Designing an antibody against S-adenosylmethionine decarboxylase proenzyme

A lysine at the start of a strand stands out on this patch of S-adenosylmethionine decarboxylase proenzyme from Eubacteriales. It offers a binder a charged tip, a greasy stem and a backbone available for hydrogen bonding. Our binder is an antibody Fv, a pair of heavy-chain and light-chain variable domains.

The target sequence: MKYSGYHLVIDLFGCNFDQLENTEYIIEMLKKLARALDTKIVAKAFHKFHPQGFSGALIISESHITIHTWPEDAYIGIDIFTCSKCFDPRKIVAYLKENLIFKKVEIKEILRGKID

The starting design: VH: QVQLVESGGGVVQPGRSLRLSCAASGFTFSNGGIHWVRQAPGKGLEWVAVMYLKQNYTDYVDSVKGRFTISRDNSKNTLYLQMNRLRAEDTAVYYCARESWVEEPGPDYTSYYNEIVWGQGTTVTVSS VL: DIQMTQSPSSLSASVGDRVTITCRASQGIRYFLGWYQQKPGKAPKRLIYAADKLESGVPSRFSGSGSGTEFTLTISSVQPEDFVTYYCLQDLYIRWTFGGGTKVEIK

Modelled complex:
Amino acid sequence: MKYSGYHLVIDLFGCNFDQLENTEYIIEMLKKLARALDTKIVAKAFHKFHPQGFSGALIISESHITIHTWPEDAYIGIDIFTCSKCFDPRKIVAYLKENLIFKKVEIKEILRGKID
Amino acid sequence: QVQLVESGGGVVQPGRSLRLSCAASGFTFSNGGIHWVRQAPGKGLEWVAVMYLKQNYTDYVDSVKGRFTISRDNSKNTLYLQMNRLRAEDTAVYYCARESWVEEPGPDYTSYYNEIVWGQGTTVTVSS
Amino acid sequence: DIQMTQSPSSLSASVGDRVTITCRASQGIRYFLGWYQQKPGKAPKRLIYAADKLESGVPSRFSGSGSGTEFTLTISSVQPEDFVTYYCLQDLYIRWTFGGGTKVEIK
Repeated sequence: MKYSGYHLVIDLFGCNFDQLENTEYIIEMLKKLARALDTKIVAKAFHKFHPQGFSGALIISESHITIHTWPEDAYIGIDIFTCSKCFDPRKIVAYLKENLIFKKVEIKEILRGKID
Repeated sequence: QVQLVESGGGVVQPGRSLRLSCAASGFTFSNGGIHWVRQAPGKGLEWVAVMYLKQNYTDYVDSVKGRFTISRDNSKNTLYLQMNRLRAEDTAVYYCARESWVEEPGPDYTSYYNEIVWGQGTTVTVSS
Repeated sequence: DIQMTQSPSSLSASVGDRVTITCRASQGIRYFLGWYQQKPGKAPKRLIYAADKLESGVPSRFSGSGSGTEFTLTISSVQPEDFVTYYCLQDLYIRWTFGGGTKVEIK
């Protein structure tokens, strides 16, 4: 069975407020994540909300990575969409553990665009 | 066989210093937070401080800020709590506690939740 | 800082009684609530994590419930070894907060 895309939906709970408020840190973390997934960044868009919170999107050669932070809820949502199933969720968790303070992570895989 | 062992407690006069150690065995300090929790005689548990090792991030309860400092020695796999200008109210059993992640089965994919491992405690008595 | 209000501070029970202990958080902590048992002279032992999940090796008479701001530890039929002190802990945030404790005493 084939699919056009693979979508990882990642929820991080118990995140550190100071990290989430540091927009520059979050942007650099996203860029490093893209490089850790062996993909090329082709475009980016970022928006900082008031009084806090951040949304970011990287267009990568494999499709995209997006993030939204809720510092007041100690929560981050990350989406990774790829045109092939080449990402190991365990590799992503290992990377997140190295870069972010959090108490729990949940990752779900959603298959997109059934071909057969 | 993950174990934490605290040491360095003792009896000291007010205004003096002590350094507590939290030594790890069965794992290497790399990720997660190491917390210090204390319990005064006949009292409840009080959070004191934390260090998140990979992020080199520390935080302290307000009553010890400026007096207590967490540091680490990676070569000895040990975390330290330097306690300066000790007061009678710092008298307590001091525990270290480590957060780590444990994989939990989920309906769609693996989730990770923290496990907490406690040491046995070391006693600090501050009295004249 | 988040406050955890634990009640009662003590209670008396007979062996076989149902015991209920509550914790209220000053703001939402989702399900990041643990219940701990502490015997005199010992380190705290976690019984319940994530509000309602039983730690491995903990007897099934212990159960937890609640989410958000209101949480309950229940001992369905208290045993002689259960007459000790219990604490709740919120660990959603970096600064942990314990409840004040509940001493369960034999009647």

All structures here are predicted, and the binding outcomes are computed from them rather than measured. Numbering runs sequentially along each chain, with no antibody scheme, which makes that lysine target K103. Each candidate is built on and compared with the reference, meaning the best design so far.

The predicted outcome of heavy-chain Y57P is a large loss of binding. In the reference, this CDR-H2 tyrosine rests against target N16 and I101 and hydrogen bonds to D18. Proline has neither the aromatic ring nor the hydroxyl, and it constrains the backbone. Any of these could matter, but the candidate has no reliable pose to inspect.

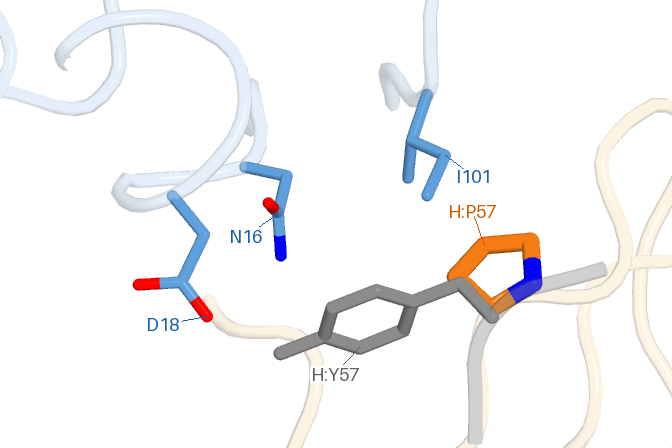
Heavy-chain Y57P laid onto the reference pose near target N16, D18 and I101, with the old side chain gray, the new one orange and target residues blue. The close-ups each come from a single predicted structure, whose polar contacts are dashed; the description keeps to bonds found in a majority of the models.

The heavy-chain Y52P + Y57F variant is expected to lose much of its affinity. Both original tyrosines touch target I101, and without them no trustworthy complex emerges. Phenylalanine cannot make the hydrogen bond to target D18, while proline may distort CDR-H2, so the blame cannot be assigned to either alone.

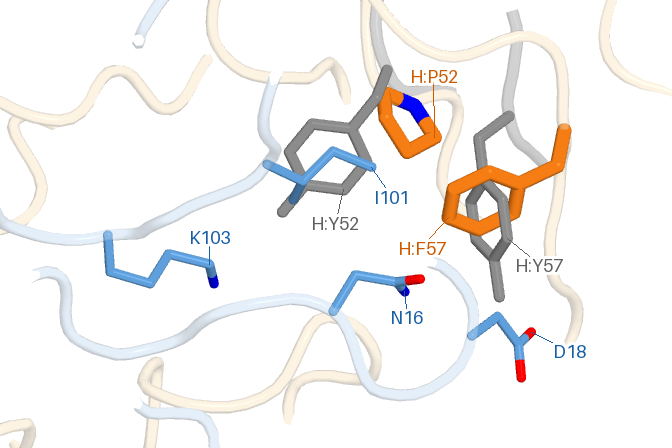
Heavy-chain Y52P + Y57F laid onto the reference pose, with target N16, D18, I101 and K103.

If the binder takes on light-chain F32D, its modelled engagement with the target is severely impaired. The CDR-L1 phenylalanine lies against target F13, K103 and K104. An aspartate might seem a natural partner for lysines, yet the candidate finds no convincing placement. The likely lesson is that this spot needs nonpolar cover for the lysine stems and the neighboring ring.

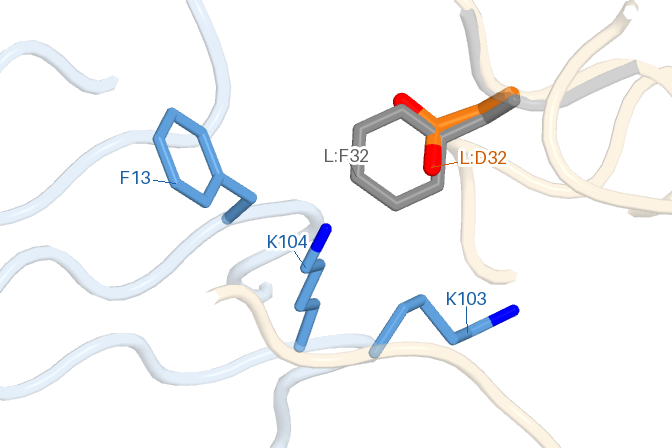
Light-chain F32D overlaid on the reference pose beside target F13, K103 and K104.

Introduce light-chain R30K and what you get is a decline in predicted binding. The CDR-L1 arginine leans on target F13. Lysine keeps the charge but lacks the flat guanidinium group, which may suit an aromatic neighbor better. With the new pose uncertain, that explanation is tentative.

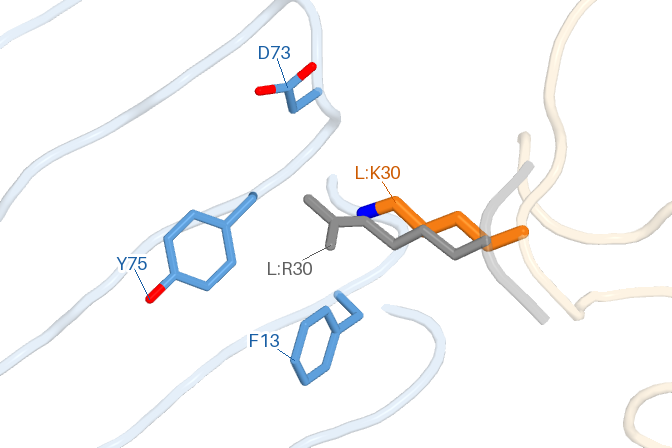
Light-chain R30K with target F13, D73 and Y75.

With heavy-chain Y52D + light-chain I94K, the binder appears in the prediction to bind far less tightly. The original side chains both meet target I101, and the CDR-L3 isoleucine also touches target N16. Surrounding a hydrophobic residue with charges is probably costly, though there is no dependable structure and the mutations cannot be judged separately.

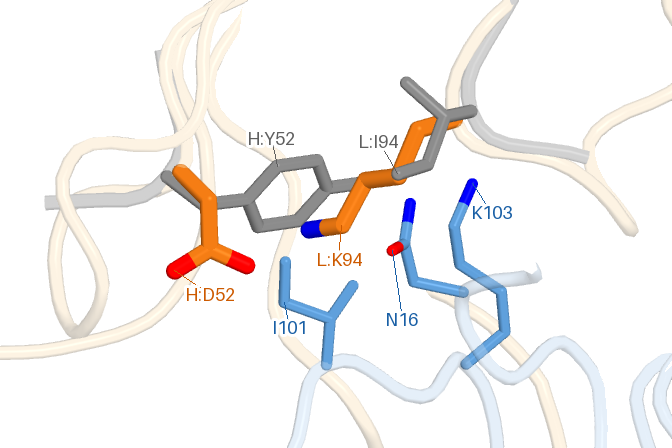
Heavy-chain Y52D + light-chain I94K laid onto the reference pose near target N16, I101 and K103.

The computed outcome of heavy-chain Q55E + light-chain R30K is a large loss of binding. The CDR-H2 glutamine sits against target L100 and I101 and hydrogen bonds to the L100 backbone. Glutamate's charged side chain cannot donate such a bond. No clear pose emerges, but since the light-chain mutation alone does less harm, the glutamate probably adds to the damage.

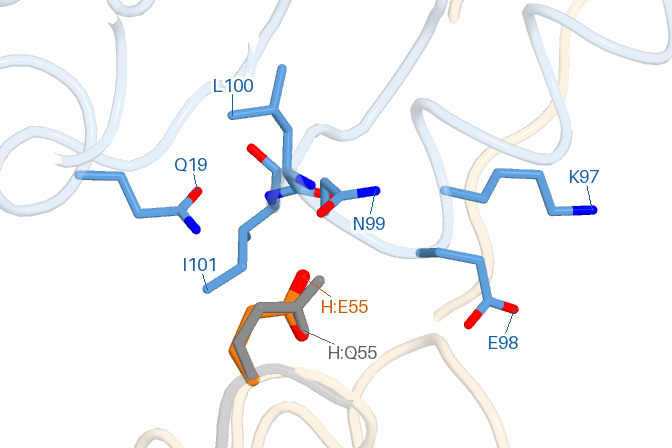
Heavy-chain Q55E overlaid on the reference pose, with target Q19 and K97 through I101.

The heavy-chain Y109W variant is predicted to keep roughly the affinity of the reference. This CDR-H3 tyrosine touches target I107 and K108, and tryptophan extends that reach to V9 and E106. The wider footprint brings no evident benefit, so the starting design remains the reference.

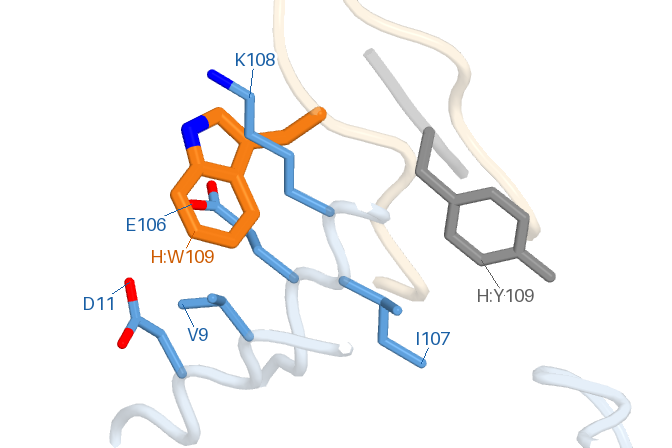
Heavy-chain Y109W near target V9, E106, I107 and K108, with the old binder laid onto the new pose.

If the binder takes on light-chain R30Y, its engagement is expected to be badly impaired. Tyrosine could in principle pair with target F13, the arginine's partner, but the complex is too uncertain to show it. Losing a flexible, positive side chain near target D73 may be part of the cost.

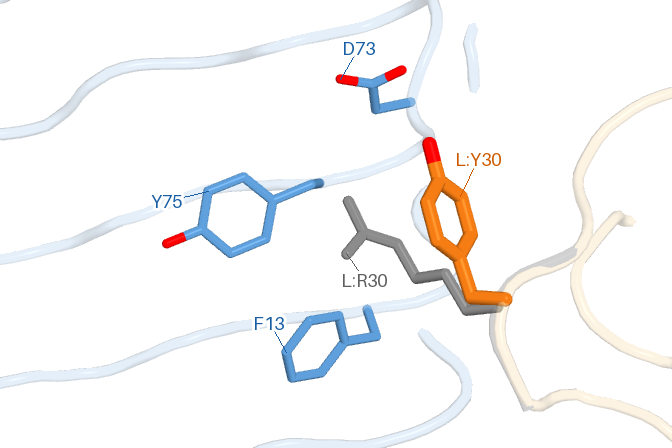
Light-chain R30Y laid onto the reference pose beside target F13, D73 and Y75.

Introduce light-chain F32W and you get a steep decline in modelled binding. Tryptophan preserves the aromatic character of the residue that meets target F13, K103 and K104, yet yields no credible pose. Taken with the aspartate result, this suggests a space that needs a nonpolar ring and has little room for a bigger one.

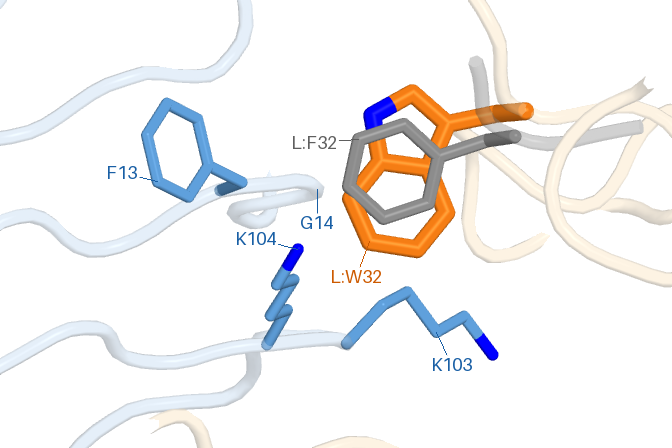
Light-chain F32W with target F13, G14, K103 and K104.

With heavy-chain N114L, the binder is predicted to bind far more tightly. The CDR-H3 asparagine makes a backbone-to-backbone hydrogen bond with target K103, whereas leucine packs against that lysine. Some packing disappears elsewhere: heavy-chain Y57, E99 and Y113 ease away from target N16, K103 and K104, respectively. Nonpolar cover for the lysine stem plausibly outweighs these losses. This candidate becomes the reference.

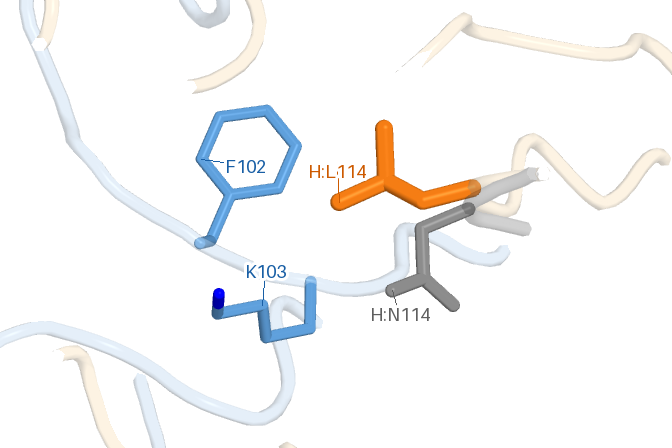
Heavy-chain N114L with target F102 and K103.

The predicted outcome of heavy-chain Y52L is a large loss of binding. In the new reference, the tyrosine touches target I101 and hydrogen bonds to K103. Leucine keeps only the I101 contact. Nearby, heavy-chain Q55 stops packing against target L100 and heavy-chain Y57 loses its bond to target D18, although heavy-chain Y113 regains target K104. The ring may help position the rest of CDR-H2.

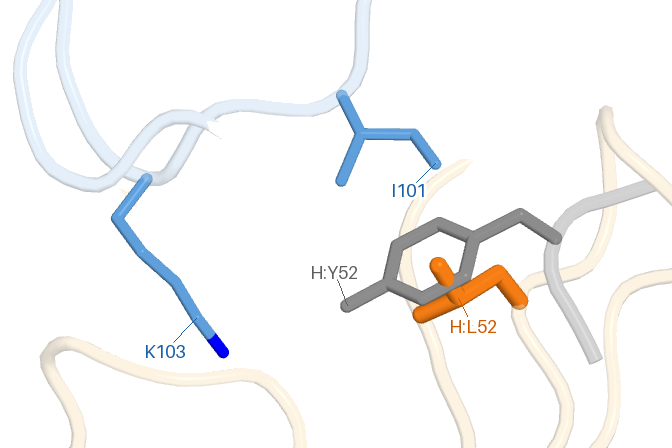
Heavy-chain Y52L with target I101 and K103.

The heavy-chain Y112F + light-chain R30K variant is expected to keep about the same affinity. In CDR-H3, phenylalanine retains the contacts with target V93 and V105, including the backbone bond to V105, and adds K97 and I107. The light-chain lysine meets target D73 in place of F13. These changes may be neutral or may cancel out, and neither mutation is carried forward.

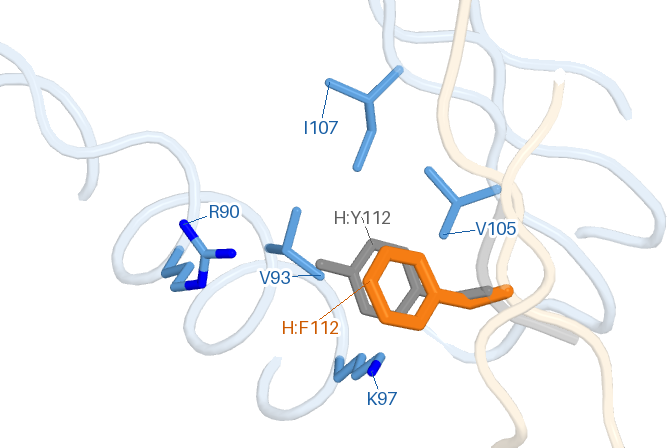
Heavy-chain Y112F with target V93, K97, V105 and I107.

If the binder takes on heavy-chain Y109S + T110N, its computed engagement is impaired. The tyrosine lies against target E106 and K108 in this reference, while serine finds no lasting contact. Asparagine preserves the threonine's backbone bond to target I107. The missing ring is therefore the likelier cause, though the pair does not isolate it.

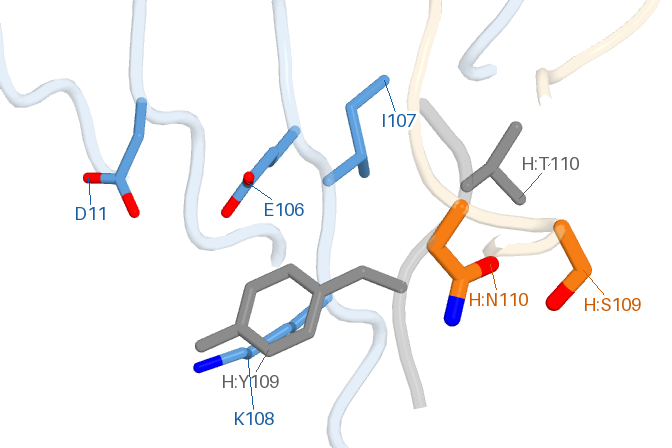
Heavy-chain Y109S + T110N with target D11, E106, I107 and K108.

Introduce light-chain L92Y and what you get is an improvement in predicted binding. The CDR-L3 leucine only grazes target G14, A74 and K103. Tyrosine settles against target F13, G14 and A74 and hydrogen bonds to the D73 backbone, apparently filling an underused space. Heavy-chain Y57 and Y113 also recover their packing, and heavy-chain L114 gains a backbone bond to target K103. This is the new reference.

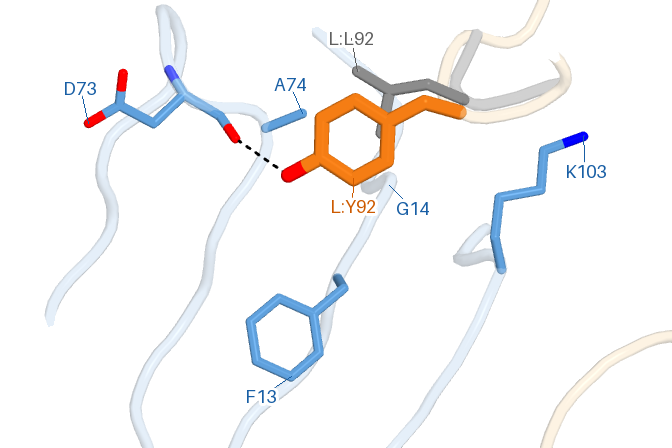
Light-chain L92Y with target F13, G14, D73, A74 and K103.

With light-chain Y92S, the modelled binder appears to hold the target less tightly. Serine merely brushes target G14, giving up the packing against F13 and A74 and the bond to D73. A hydroxyl seems of little use here without a ring to carry it across the gap.

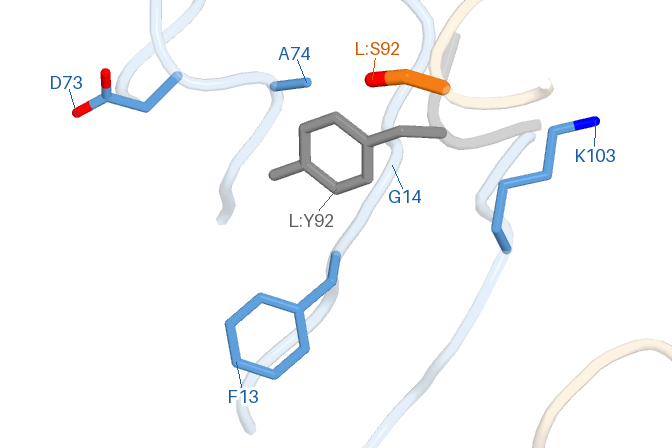
Light-chain Y92S with target F13, G14, D73, A74 and K103.

The outcome of light-chain Y92R + Y93F is a predicted loss of binding. Arginine only skims the tyrosine's site, and phenylalanine exchanges packing against target A74 for a glancing contact with K103. Heavy-chain Y113 and light-chain Y31 also lose interactions with target K104. Length alone may not replace a well-seated ring, but either mutation could contribute.

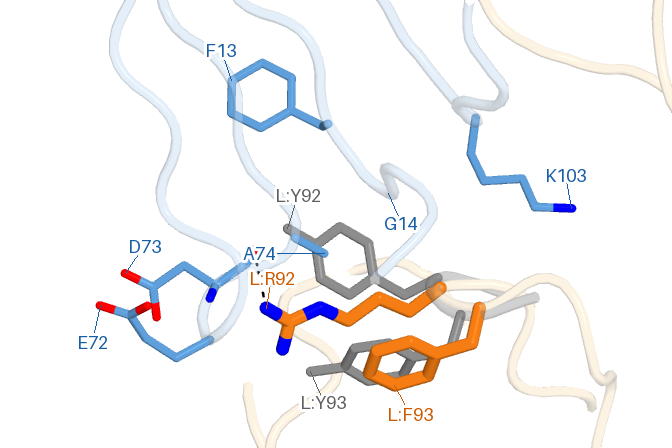
Light-chain Y92R + Y93F with target F13, G14, E72, D73, A74 and K103.

The heavy-chain N31Y + Y52H variant is predicted to gain affinity. The CDR-H1 asparagine touches target K97, whereas its replacement has no consistent partner. Histidine stays against target I101 but lacks the tyrosine's hydrogen bond to K103, and heavy-chain L114 loses its backbone bond too. The contacts do not explain the gain, and neither mutation can claim it alone. Both are kept.

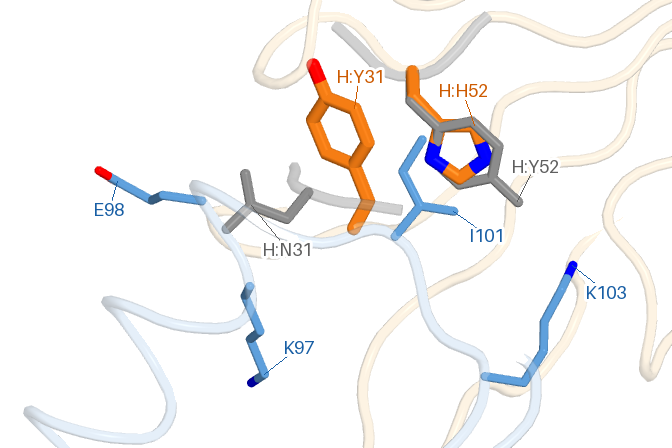
Heavy-chain N31Y + Y52H with target K97, E98, I101 and K103.

That candidate is the best overall, combining heavy-chain N31Y + Y52H + N114L with light-chain L92Y. Its interface is modelled with confidence, and its predicted binding is far better than that of the starting design.

The final sequence: VH: QVQLVESGGGVVQPGRSLRLSCAASGFTFSYGGIHWVRQAPGKGLEWVAVMHLKQNYTDYVDSVKGRFTISRDNSKNTLYLQMNRLRAEDTAVYYCARESWVEEPGPDYTSYYLEIVWGQGTTVTVSS VL: DIQMTQSPSSLSASVGDRVTITCRASQGIRYFLGWYQQKPGKAPKRLIYAADKLESGVPSRFSGSGSGTEFTLTISSVQPEDFVTYYCLQDYYIRWTFGGGTKVEIK

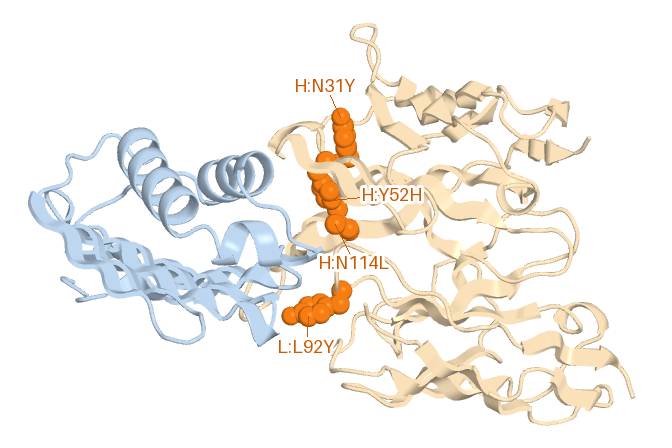
The final complex, with the target pale blue, the binder pale orange and side chains that differ from the start shown as orange spheres.

The predictions favor a binder that treats target K103 as both a charge and a nonpolar surface. Heavy-chain E99 supplies the salt bridge, while heavy-chain W101, heavy-chain L114 and light-chain F32 pack around the lysine. Nearby, they favor tyrosine at light-chain 92, to span target F13, G14 and A74 and reach the D73 backbone. Arginine is the safest choice at light-chain 30, though lysine is tolerated in one later combination.

Around target I101, the favored arrangement is a flat, polar ring at heavy-chain 52, glutamine and tyrosine for hydrogen bonding at heavy-chain 55 and 57, and isoleucine at light-chain 94. Along the target strand carrying V105 and I107, it is backbone pairing with CDR-H3, supported by aromatics at heavy-chain 109 and 112, where extra contacts bring no clear gain.

The predictions disfavor proline at the tested CDR-H2 positions, leucine at heavy-chain 52, an acidic or oversized residue at light-chain 32, and trimming contact rings down to serine. New charges around target I101 also look risky, although that evidence comes only from paired mutations.